# A helical minibinder against an Oxalobacteraceae transcriptional regulator

The starting design is a 63-residue, three-helix minibinder that lays its second helix across a transcriptional regulator from Oxalobacteraceae.

Target: MHTTVEKKAFSERLRASLADTIPPITTASELARQFSLRYENGSITPGAVRKWWHGEVIPADDKLEVLAQWLNVPKHWLRYGDAPKNRRGESPSEAATPEEVVLLQRWRELPAGRRKILMALLADLGKDI

Starting binder: SRRETLRELFRFGPVGQILFKVLYRRYKGRIPGVEELTSYAEIADRVADFFAERAEAAERAAQ

Folding the sequences together gives this model.
């Protein structure tokens, strides 16, 4: 179905994203528990979820959507990694991180009142510097 | 209220969740007891409360 390289690369992106949660998720069993709490459209066994962690299986699209929404990363990045495209060719070191892509996309959708509250927090951070 | 709005943003809003992680990592040493919590929801609420109080205090000082 998918190559071993593809499955392991997916697992690496998934585990890196989970390590960045608060508190960090660092085990396959914790992934399974946390995913099950968020997967309302059906059932999935903990063993099936642990296979994602170990790079044995890439989940179907509906489960990828739950992961991407939960972890605030683009679904395409989670599934495939960085997409090559070179209309202008930009340095990878200047590219937005997966989370920054989601931040920009969702910021534009945020109601003005909520955006104002978040801007006040950002201004407060500046005062501590 | 500002407190309840910020709690919602940190628990459920994608922008709020991303910002919460930045704030937590920078301020966890200044927020009493927060590093001992083990639940995302409890940590998010504690951080939201801390910053809501700072914002309210800043508004009062600007009166």
């Amino acid at each position: 179905m998918h190559t071993t390289v593809e499955k392991k690369a997916f697992s690496e992106r998934l585990r890196a994203s989970l390590a960045d949660t608060i508190p960090p998720i660092t085990t396959a069993s914790e992934l399974a528990r946390q995913f099950s709490l968020r997967y309302e459209n059906g059932s999935i066994t903990p063993g099936a979820v642990r296979k994602w962690w170990h790079g044995e299986v890439i989940p179907a699209d509906d489960k990828l959507e739950v992961l991407a929404q939960w972890l605030n990363v683009p679904k395409h990045w989670l599934r495939y990694g960085d997409a090559p495209k070179n209309r202008r060719g930009e340095s990878p070191s200047e590219a937005a991180t997966p989370e920054e892509v989601v931040l920009l996309q969702r910021w534009r959708e945020l109601p003005a009142g909520r955006r104002k509250i978040l801007m006040a927090l950002l201004a407060d951070l500046g005062k501590d510097i | 209220s500002r407190r309840e709005t910020l709690r919602e943003l940190f628990r459920f809003g994608p922008v709020g969740q991303i910002l919460f992680k930045v704030l937590y990592r920078r301020y966890k040493g200044r927020i009493p007891g927060v590093e001992e919590l083990t639940s995302y929801a409890e940590i998010a609420d504690r951080v939201a409360d801390f910053f809501a109080e700072r914002a309210e205090a800043a508004e009062r000082a600007a009166q």

Binder L9, F10, V15, L19, L23 and F51 cover a hydrophobic surface that includes target L118, L121 and L125. Helix 2 also reaches target I22, in a loop, and salt bridges tie the binder to target D20, E99, R114, D124 and D128.

Every structure and binding outcome here is computed, and none is measured. Each mutant derives from the best design so far, the parent, and its edits are kept only if it does better.

## The loop and the acidic rim

The first mutant combines Y40F and R54A. Y40 grazes target I22 and P23, while R54 forms salt bridges with target D124 and D128. The variant is predicted to engage the target far less strongly than the parent. F40 grazes the same residues, but A54 has no lasting partner, so the lost charge pairing is the likelier cause.

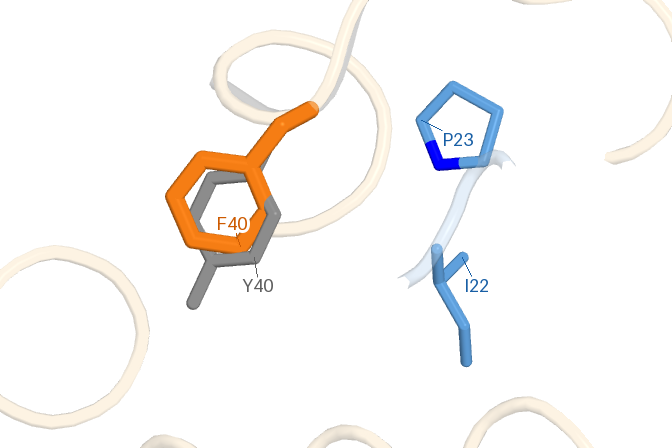
Y40F beside target I22 and P23, with the old side chain gray, the new one orange and target residues blue. Here and below, any dashes link polar atoms that lie close in one sampled model; only those that persist from model to model count as bonds in the text.

K21L and Y24I alter two residues resting on target I22; K21 also pairs with target D20 and E99. Put simply, the edits make the modelled binder stick far less tightly. No reliable placement emerges, perhaps partly because leucine cannot pair with either acid.

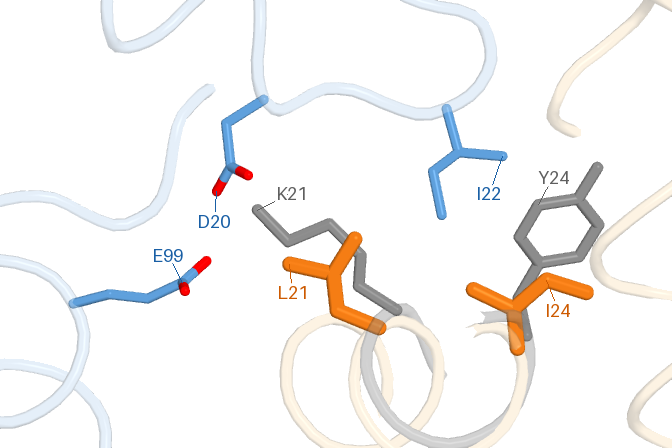
K21L and Y24I, overlaid on the parent's pose, with target D20, I22 and E99.

L19V shortens a side chain touching target L118 and L121, and Y27Q replaces a ring that lies on target L125 and hydrogen-bonds to D128. Taken together, they appear to strongly disfavor predicted binding. The pose is uncertain, though both edits plausibly leave the target's leucines less covered.

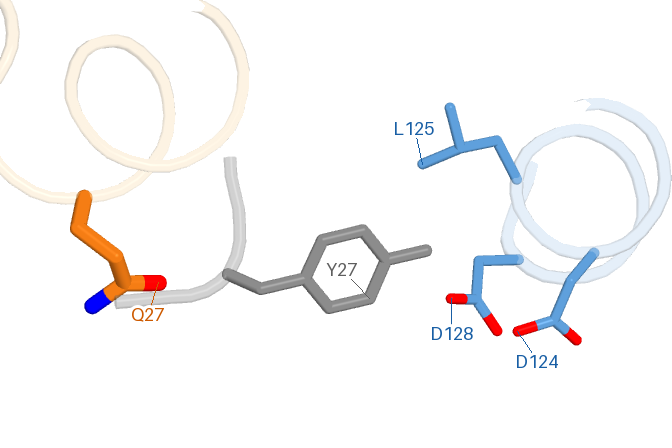
Y27Q, overlaid on the parent's pose, with target D124, L125 and D128.

F20L changes a contact with target I22, and R30K a salt bridge to target D128. This mutant is predicted to engage more strongly and becomes the parent. L20 still meets I22, while K30 rests on target I129 and hydrogen-bonds to its backbone. Binder Y27 trades its bond to D128 for backbone bonds to target D124 and K127, and binder R54 also lets go of D128. Either the leucine's fit or this rearrangement could explain the gain.

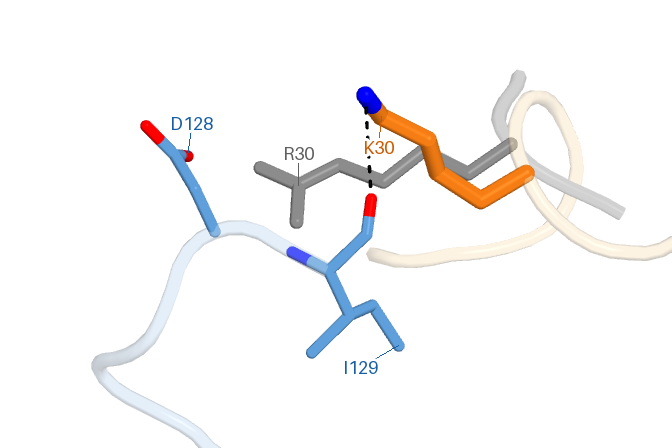
R30K with target D128 and I129.

L6V trims a residue touching target I117 and L121, while R54M removes the charge paired with target D124. In short, the binder is expected to stick less tightly. V6 reaches only L121, and M54 touches D124 without a salt bridge. Binder L19, L20 and V22 lose contacts too, suggesting a looser fit overall.

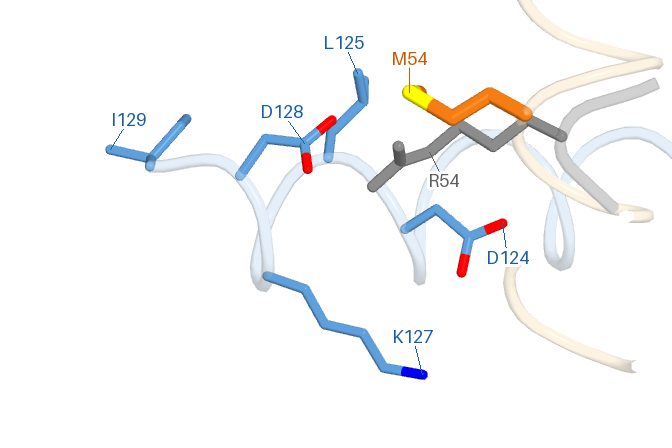
R54M with target D124, L125, K127, D128 and I129.

## Around target L125 and I22

Y27L replaces a tyrosine that lies against target L125 and I129 and hydrogen-bonds to the backbone of D124, L125 and K127. Taken on its own, the edit appears to favor predicted binding, and it is kept. L27 retains both nonpolar contacts without the hydrogen bonds, which suggests that packing matters more here.

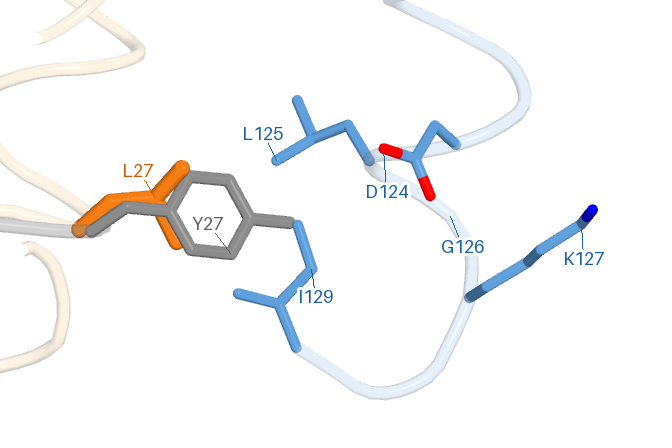
Y27L with target D124 through K127 and I129.

L20F restores phenylalanine where leucine touches target I22. The variant is computed to engage less strongly than the parent. F20 also touches I22, but binder Y40 loses that contact and binder K21 no longer packs against target E99. The ring may displace its neighbors, hinting that F20L contributed to the earlier gain.

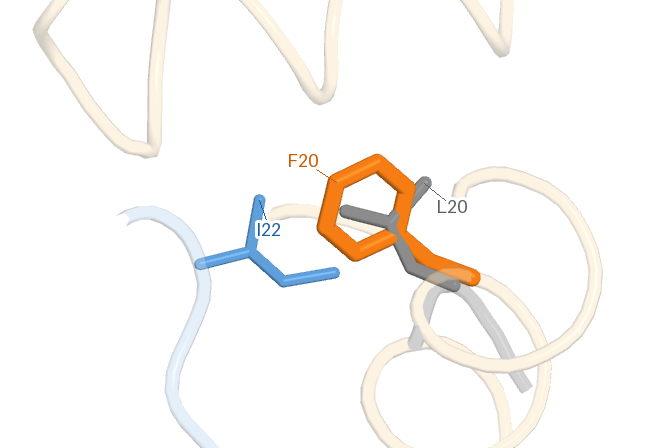
L20F beside target I22.

L23A shrinks a residue touching target L121 and L125, while L27Y returns tyrosine to the contact with target L125 and I129. Put simply, the pair makes the modelled binder stick more tightly, and both edits are carried forward. A23 touches only L125, and Y27 keeps both partners. Binder L19 regains target L121, and binder R26 bonds to the backbone of target L125 and K127. Since tyrosine previously fared worse than leucine, positions 23 and 27 probably depend on each other.

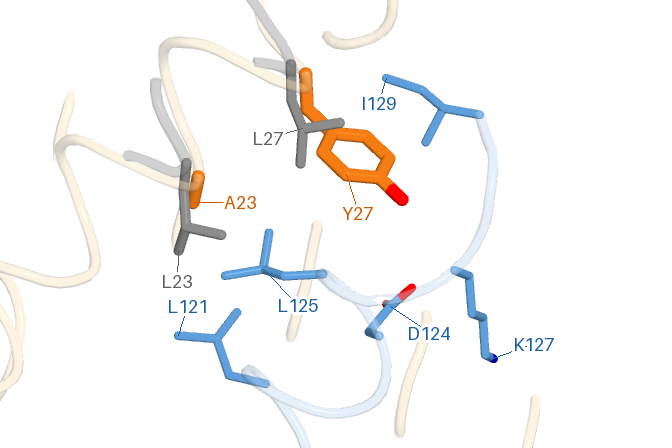
L23A and L27Y with target L121, D124, L125, K127 and I129.

## The hydrophobic face and its supporting helices

T5W enlarges a residue on target I117, and L20I moves the branch point of one on target I22. Taken as a pair, they appear to sharply disfavor computed binding. The mutant finds no dependable pose, so contacts cannot say whether bulk or branching is responsible.

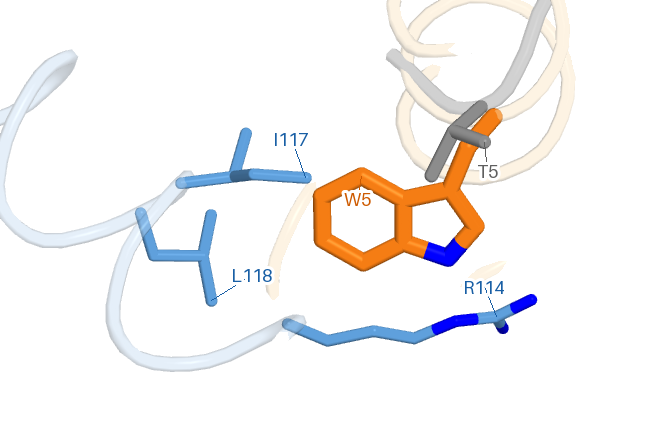
T5W with target R114, I117 and L118.

L6M comes with V15Y. L6 now only brushes target I117 and L118, whereas V15 nestles among target L103, R106, W107, L110 and L118. The variant is predicted to engage far less strongly than the parent. Its placement is unresolved; tyrosine is probably too large for the valine's pocket.

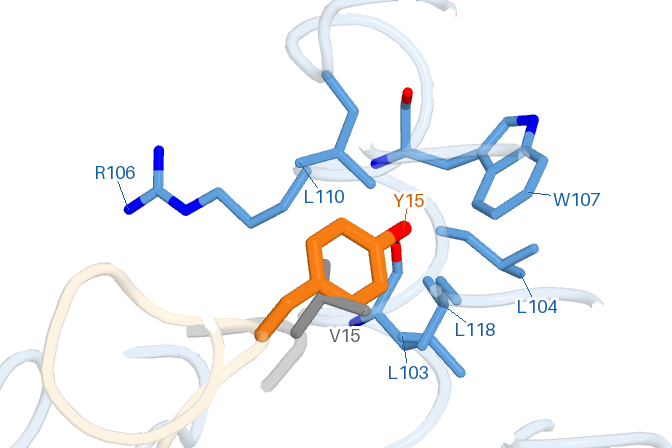
V15Y among target L103, L104, R106, W107, L110 and L118.

V47P changes a helix 3 residue with no persistent target contact. In plain terms, the binder is expected to stick far less tightly. No convincing complex forms. Proline lacks the backbone hydrogen that a helix needs, so the damage is likely to the binder's own fold.

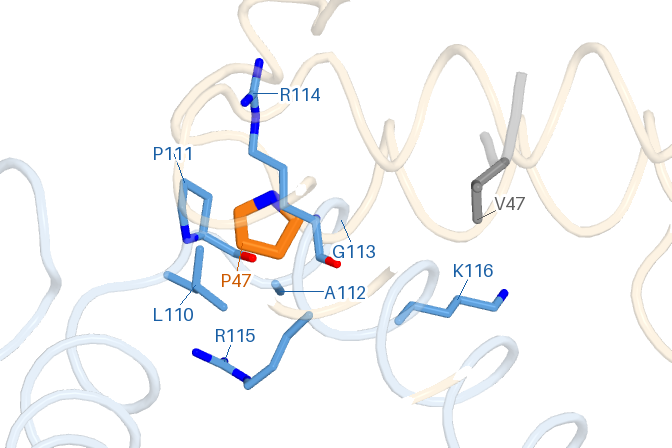
V47P, overlaid on the parent's pose, with target L110 through K116.

I18Q replaces a contact with target N72, E99 and L103, while R25N replaces a salt bridge and backbone hydrogen bond to target D20. Together they appear to heavily disfavor predicted binding. Q18 hydrogen-bonds to target R106 and the E99 backbone, but N25 holds nothing steadily. Binder K21 loses target D20, and binder Q17 and R26 lose hydrogen bonds. The new polar bonds seem unable to repay those losses.

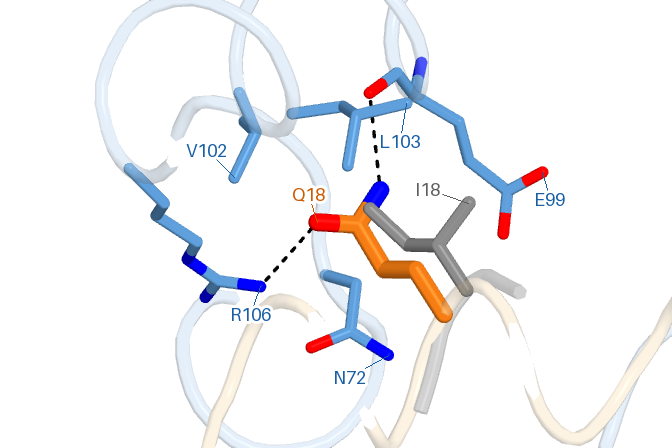
I18Q with target N72, E99, V102, L103 and R106.

L19G removes a side chain lying on target L118, L121 and L122, and F51M replaces a ring on target L121, D124 and L125. This mutant is computed to engage far less strongly than the parent. It cannot be placed with confidence; glycine plausibly leaves a cavity and loosens helix 2, though methionine may contribute.

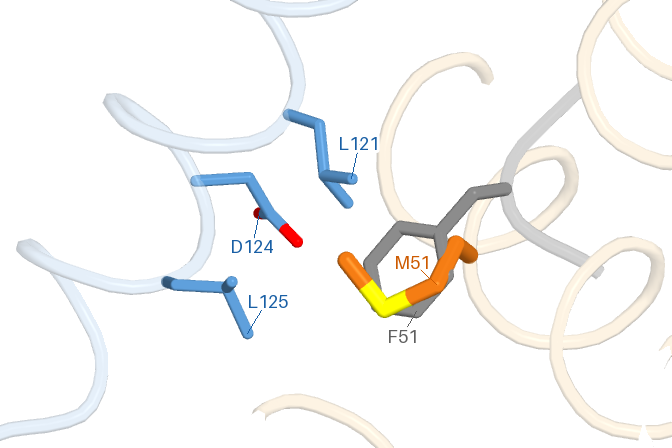
F51M with target L121, D124 and L125.

## Along helix 2

L20K puts a charge at the contact with target I22, and R54D reverses the charge paired with target D124. Put simply, the modelled binder sticks far less tightly. No trustworthy pose results. Lysine probably suits the nonpolar contact poorly, and aspartate could repel D124.

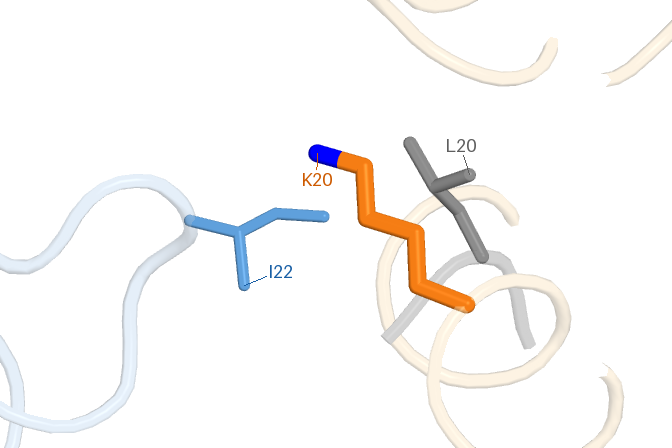
L20K, overlaid on the parent's pose, beside target I22.

A23Y and Y27M alter two residues on target L125; Y27 also touches target I129. Taken together, they appear neutral for predicted binding, so the parent stays. Y23 reaches target L121, D124 and L125 and hydrogen-bonds to D124, while M27 only skims the surface. Gains at one position may offset losses at the other.

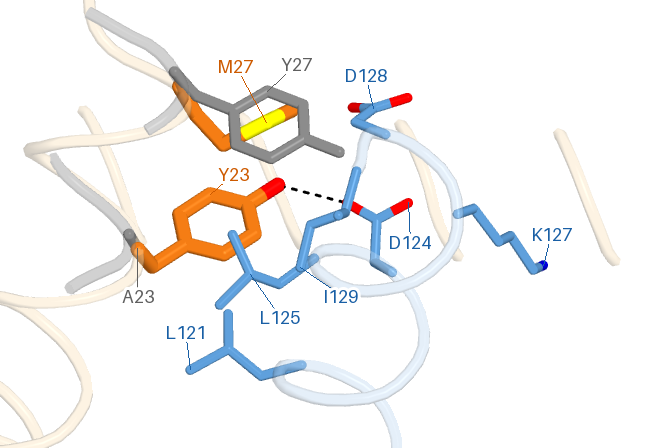
A23Y and Y27M with target L121, D124, L125 and K127 through I129.

R25H replaces the arginine that holds target D20 by both side chain and backbone. The variant is predicted to engage less strongly than the parent. H25 merely grazes target I22, probably because histidine is too short and too rarely charged to hold D20.

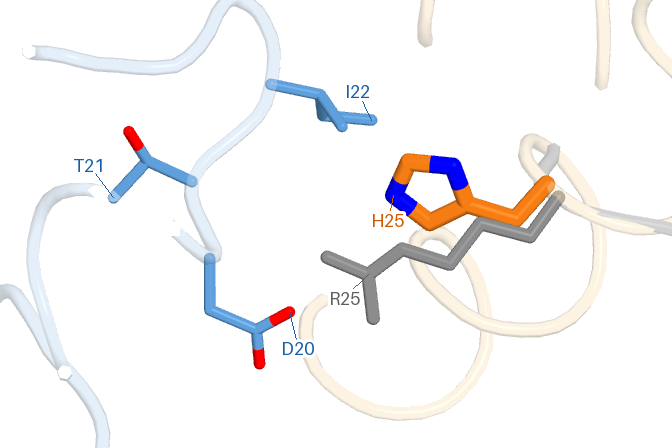
R25H with target D20, T21 and I22.

L20F, at the contact with target I22, now accompanies K21R, at the lysine bridging target D20 and E99. In short, the binder is expected to stick less tightly. Both new residues touch I22, but R21 pairs only with E99. The lost bridge may add to the cost already seen for phenylalanine.

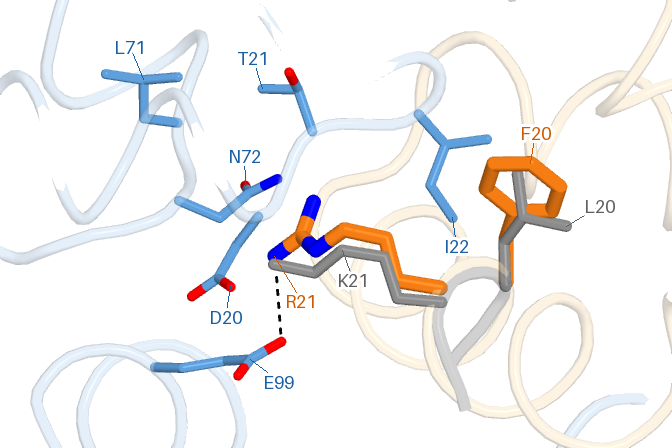
L20F and K21R with target D20, T21, I22, L71, N72 and E99.

P14D changes a residue resting on target R106, and V15L enlarges the valine enclosed by target L103, R106, W107, L110 and L118. As a pair, they appear to strongly disfavor predicted binding. The bound arrangement is uncertain. Even leucine may overfill the pocket, or losing proline may reshape the start of helix 2.

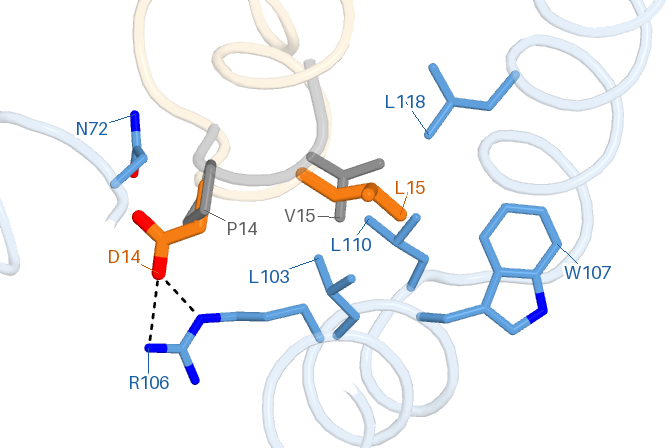
P14D and V15L with target N72, L103, R106, W107, L110 and L118.

## The whole interface

The best design carries F20L, L23A and R30K, with position 27 back at tyrosine. It is predicted to bind far better than the starting design, through a confidently modelled interface.

Final binder: SRRETLRELFRFGPVGQILLKVAYRRYKGKIPGVEELTSYAEIADRVADFFAERAEAAERAAQ

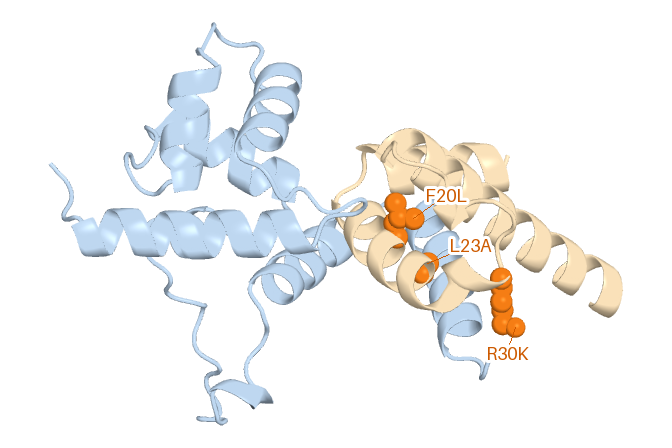
The final complex, with the target pale blue, the binder pale orange and side chains that differ from the start as orange spheres.

The predictions favor a closely fitted nonpolar center: compact binder V15 in the pocket by target W107, I18 on target L103, and L19 and F51 around target L121. Against target I22, they prefer leucine to phenylalanine at binder position 20. Binder positions 23 and 27 are best chosen together to cover target L125, with alanine and tyrosine faring about as well as tyrosine and methionine.

At the rim, they favor long, positive side chains: binder K21 between target D20 and E99, R25 on target D20, R54 on target D124, and R26 and K30 along the backbone near the end of the target chain. They discourage removing those salt bridges, enlarging V15, shrinking L19 or putting proline within helix 3. Of these warnings, only those for R25 and proline rest on single edits; the others are inferred from pairs.